Interviewer: The target is a DUF6879 domain-containing protein from Actinomadura sp. BRA 177, possibly just one domain of it: MLCKNHFTMLHLDGFGAGSAWFGLIRAAVARGVAVRRARLVSEPVTDYIRFEHAVSGLHNVPAGEQIRWLSRRCASDLALPGNDFWVFDNRLVRFHHFSGDGQPLDDEFSEDPWVISLCLGAFEAVWSRAVDQAEFEPR

The starting binder is a nanobody: EVQLVESGGGLVQTGGSLRLSCTASGSISSFYVMGWYRQVPGTQYELVAGILSDGFKVYEDSVKGRFTISRDNAKNTLYLQMNSLKPEDTGMYYCAGVRRGQPQGSWGQGTQVTVSS

Where does it sit?

Designer: On a mostly helical site. Numbering runs sequentially along each chain, with no antibody scheme. The target offers hydrophobic F51, A54, V55 and L58, along with R50, which forms a salt bridge with binder D54, and H59, which hydrogen-bonds to binder Y37. All structures and binding effects here are computed and would need experimental confirmation.

Interviewer: Call the best design so far the parent. Is the V33I/V58T/V98I variant predicted to bind more strongly?

Designer: No, far more weakly, with no reliable pose. In the parent, V33 touches target F51, A54 and V55, V58 meets target Y48 and F51, and V98 meets target G57 and L58. Any of the three swaps could be responsible.

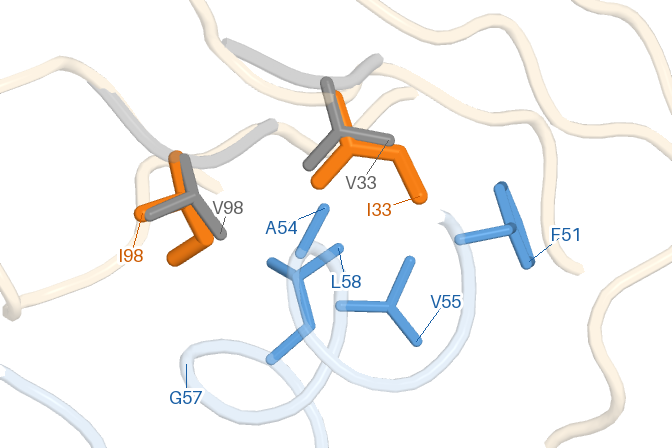
V98I and V33I overlaid on the parent's pose, with old side chains gray, new ones orange, and target F51, A54, V55, G57 and L58 blue. These views use one predicted model apiece and draw its polar contacts as dashes; the text counts only contacts that most of the models share.

Interviewer: Which direction does binding move with V33Y/A96L/V98N?

Designer: Sharply downward in the prediction, and the placement is uncertain. Binder A96 and V98, in CDR3, originally rest against target L58. Larger residues at 33 and 96 may crowd the patch, while asparagine makes it more polar.

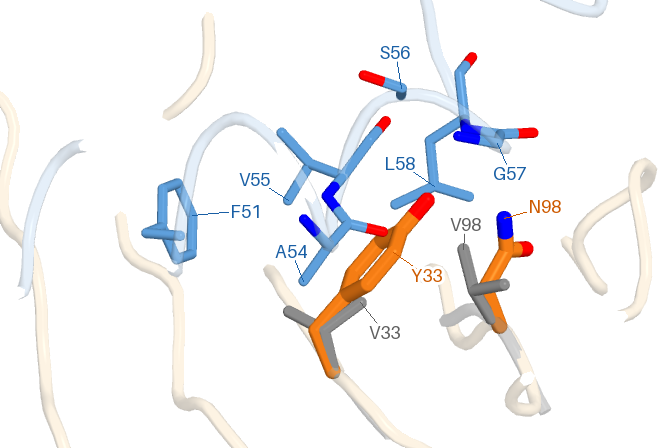
V33Y and V98N on the parent's pose, with target F51, A54 and L58.

Interviewer: Would G50M/F56H/G97I mature affinity?

Designer: No, predicted affinity erodes badly, and no clear pose emerges. The binder's two glycines only graze target F51 and L58, but may leave little room for side chains. Histidine is also more polar than the binder's F56, which lies against target D47, Y48 and F51.

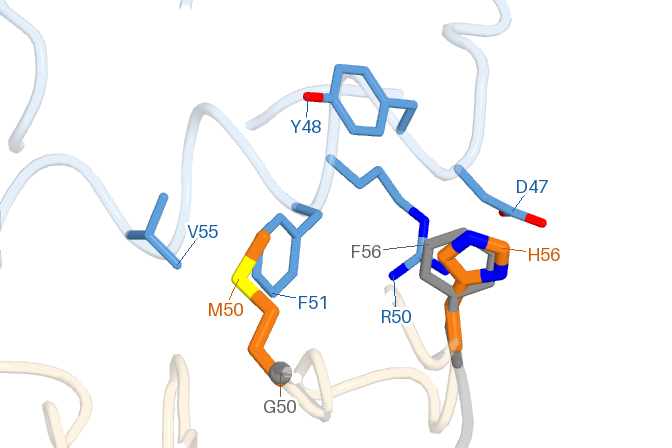
F56H and G50M on the parent's pose, with target D47, Y48 and F51.

Interviewer: Sort Y32Q/S106P: stronger binder, weaker binder, or no change.

Designer: Essentially no predicted change, so the parent stays. In CDR1, Q32 touches target A54 as the tyrosine does, suggesting the ring is dispensable. Binder P106 gives up a faint contact with target L58. That leucine also loses binder A96, but gains binder V33, which leaves target F51 and V55, and its backbone accepts a hydrogen bond from binder W107.

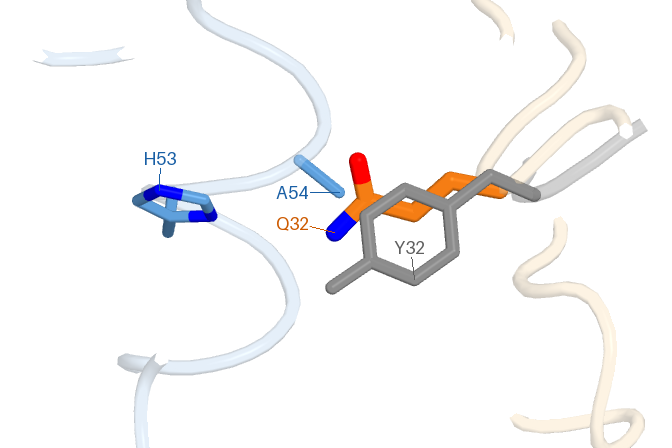
Y32Q beside target H53 and A54.

Interviewer: Does Y32N/V33N/G105L leave the target bound more firmly than the parent does?

Designer: No, it is modelled as much less firmly bound, with no settled pose. Binder N33 puts an amide where valine meets hydrophobic residues. Binder G105 forms a backbone hydrogen bond with target G57, which leucine might disturb by reshaping the loop.

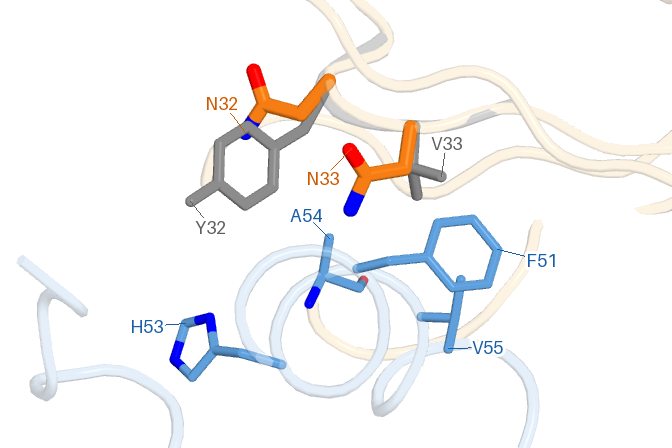
V33N and Y32N on the parent's pose, with target F51, H53, A54 and V55.

Interviewer: How would you describe the impact of V33I/P103V?

Designer: Strongly negative, the prediction says, and the new contacts are unclear. Isoleucine adds only one carbon against target F51, A54 and V55, so shape may matter there. However, binder P103, which brushes target G57 and V61, may help brace CDR3.

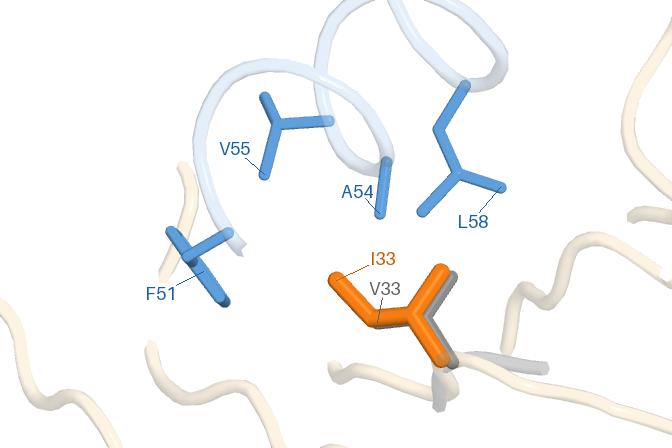
V33I with target F51, A54, V55 and L58.

Interviewer: Is F56K/A96G predicted to bind more strongly?

Designer: No, far more weakly, without a dependable pose. Lysine might pair with target D47, but it sacrifices the ring lying against target Y48 and F51. Glycine removes the methyl group touching target L58.

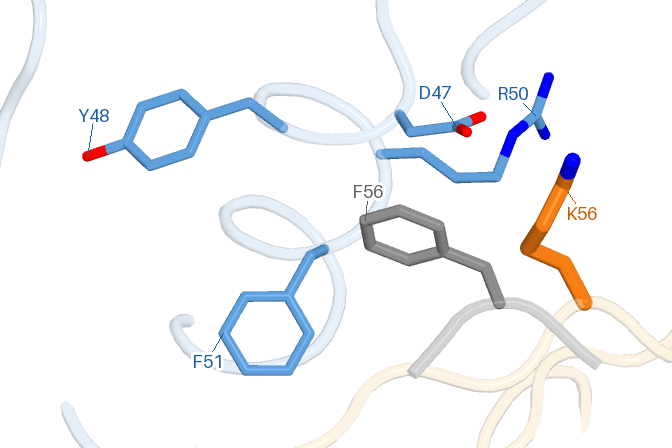
F56K with target D47, Y48, R50 and F51.

Interviewer: Which way does binding move with Y32E/A96L?

Designer: Steeply downward, as computed, with the pose unresolved. Glutamate brings a charge to where tyrosine covers target A54, and leucine may be too large beside target L58.

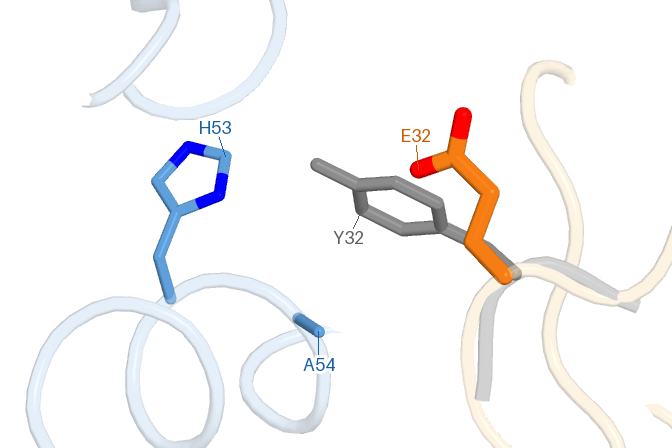
Y32E on the parent's pose, beside target H53 and A54.

Interviewer: Would Y32W/V98Y count as affinity-maturing?

Designer: No, expected affinity falls a long way, and the binder can't be placed with confidence. Both swaps add bulk, over target A54 and over target G57 and L58, which could hold the surfaces apart.

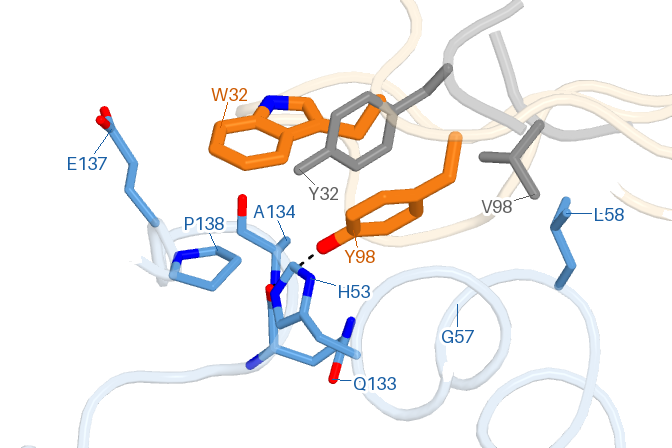
V98Y and Y32W with target H53, G57, L58 and E137.

Interviewer: Which bin does V98L/G101R go in: stronger, weaker or unchanged?

Designer: A stronger predicted binder, and it becomes the parent. Binder L98 keeps valine's contacts with target G57 and L58, while position 101 has no lasting contact before or after. The pose shifts: binder V33 leaves target F51 and V55, and binder G105 loses its hydrogen bond. Leucine may fit the patch better, but the contacts don't explain the gain, and neither swap is tested alone.

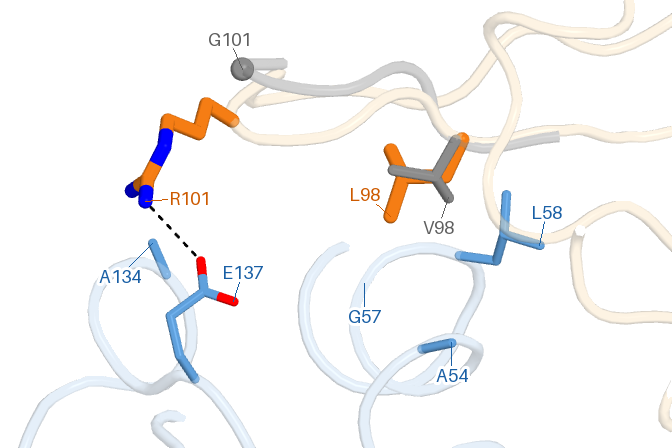
V98L and G101R with target A54, G57, L58 and E137.

Interviewer: Does Y32D/I51L hold the target more firmly than this new parent?

Designer: No, far less firmly by prediction, and no pose is convincing. Binder I51 only skims target F51, so its swap might act through the shape of CDR2. Aspartate, like glutamate earlier, may be unwelcome near target A54.

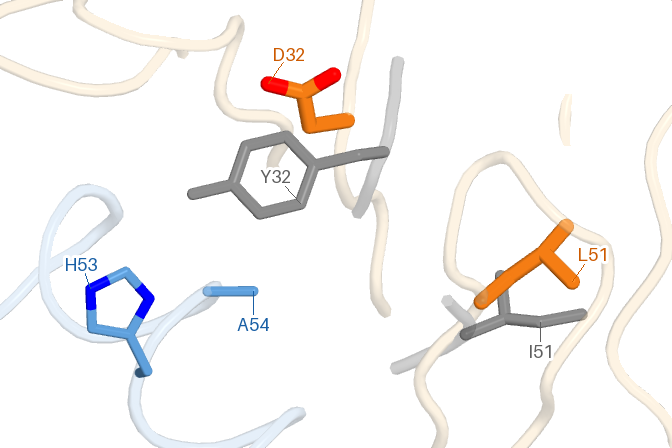
Y32D and I51L with target H53 and A54.

Interviewer: What is the impact of Y32D/G50Y/L52F?

Designer: Very negative, by the modelling, and the binder sits differently. Its residue 32 moves from target A54 to Y48. Its Y50 lies against target F51 and V55, and its F52 keeps target F51 but lacks leucine's contact with target R50. The added rings may force a poorer arrangement.

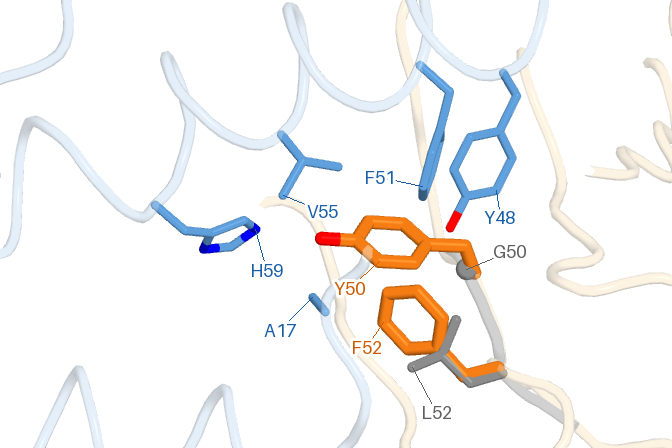
L52F and G50Y with target Y48, F51 and V55, the parent overlaid on the new pose.

Interviewer: Is V33M/V58M predicted to bind more strongly?

Designer: No, much more weakly. Binder M33 adds target F51 to its A54 and L58 contacts, and M58 retains target Y48 and F51. But binder Y37 loses its hydrogen bond to target H59, and binder D54 nears the likewise negative target D47. Those polar costs may outweigh the extra packing.

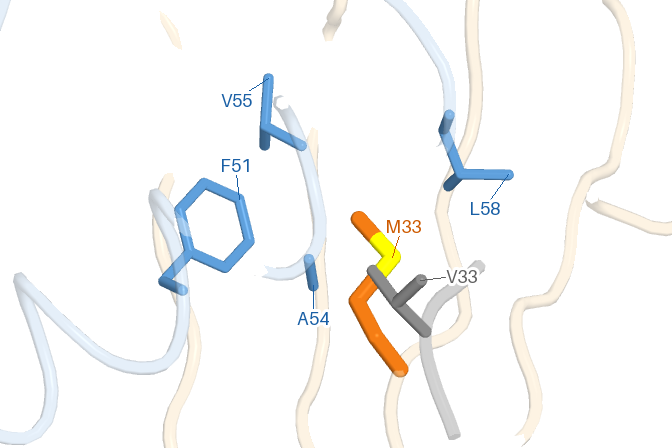
V33M with target F51, A54, V55 and L58.

Interviewer: Where does binding go with Y32L/G50Y/V58W?

Designer: Far downward in the prediction, with no trustworthy pose. Leucine replaces the ring over target A54. Binder G50 and V58 both neighbor target F51, so two large rings there could overfill the space.

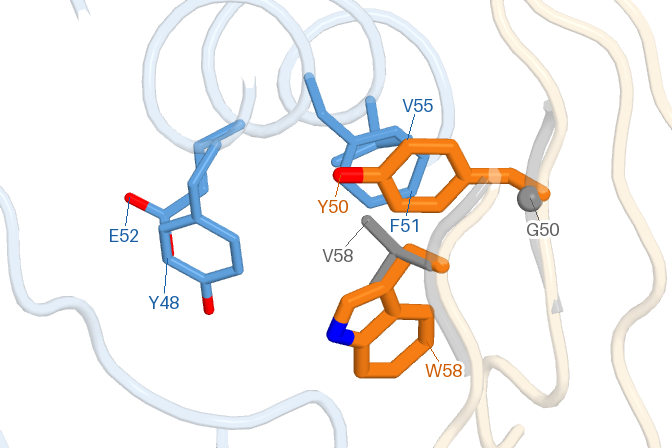
V58W and G50Y on the parent's pose, with target Y48, F51 and V55.

Interviewer: Would Y32R/F56Y/V58N mature affinity?

Designer: Yes, predicted affinity improves, and all three swaps are kept. Binder R32 trades packing against target A54 for light touches on H53, A54 and E137. Binder Y56 keeps target D47 and F51, and N58 keeps F51, but both leave target Y48. Binder Y37 also leaves target L58. Arginine may be attracted to E137, though the contacts don't clearly explain the gain.

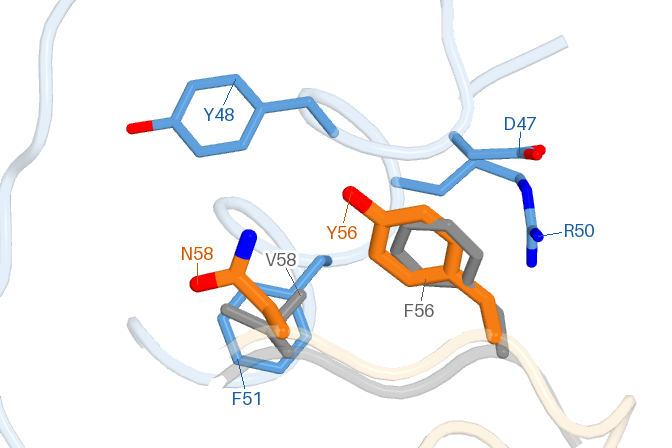
F56Y and V58N with target D47, Y48, R50 and F51.

Interviewer: Which design is best overall?

Designer: The one carrying Y32R/F56Y/V58N/V98L/G101R, predicted to bind far better than the start: EVQLVESGGGLVQTGGSLRLSCTASGSISSFRVMGWYRQVPGTQYELVAGILSDGYKNYEDSVKGRFTISRDNAKNTLYLQMNSLKPEDTGMYYCAGLRRRQPQGSWGQGTQVTVSS

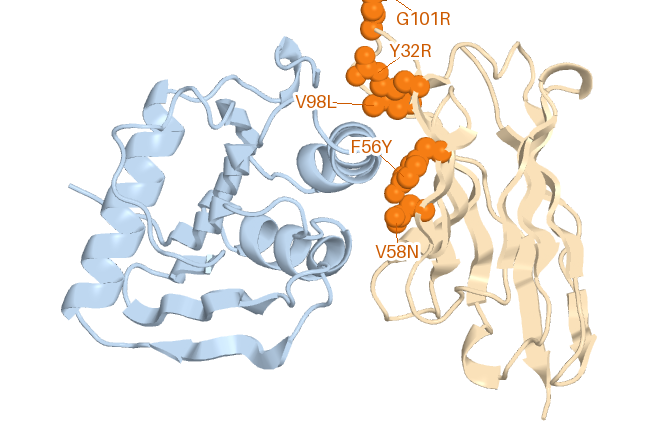
The final complex, with the target pale blue, the binder pale orange, and side chains changed from the start as orange spheres.

Interviewer: So what does this target want from a binder?

Designer: The predictions favor surrounding target F51 with binder L47, L52, Y56 and N58, and covering target L58 with the aliphatic V33 and L98. They retain two polar links, binder D54 to target R50 and binder Y37 to target H59. The binder's framework Q44 and Y45 rest on target G23 and F22.

On the binder, they favor a phenylalanine or tyrosine ring at 56 and a compact residue at 58, while 32 accepts glutamine or arginine. They disfavor variants that replace V33 or A96, add bulk at G50, or put an acid at 32. Every swap comes with others, so these preferences are inferred from combinations.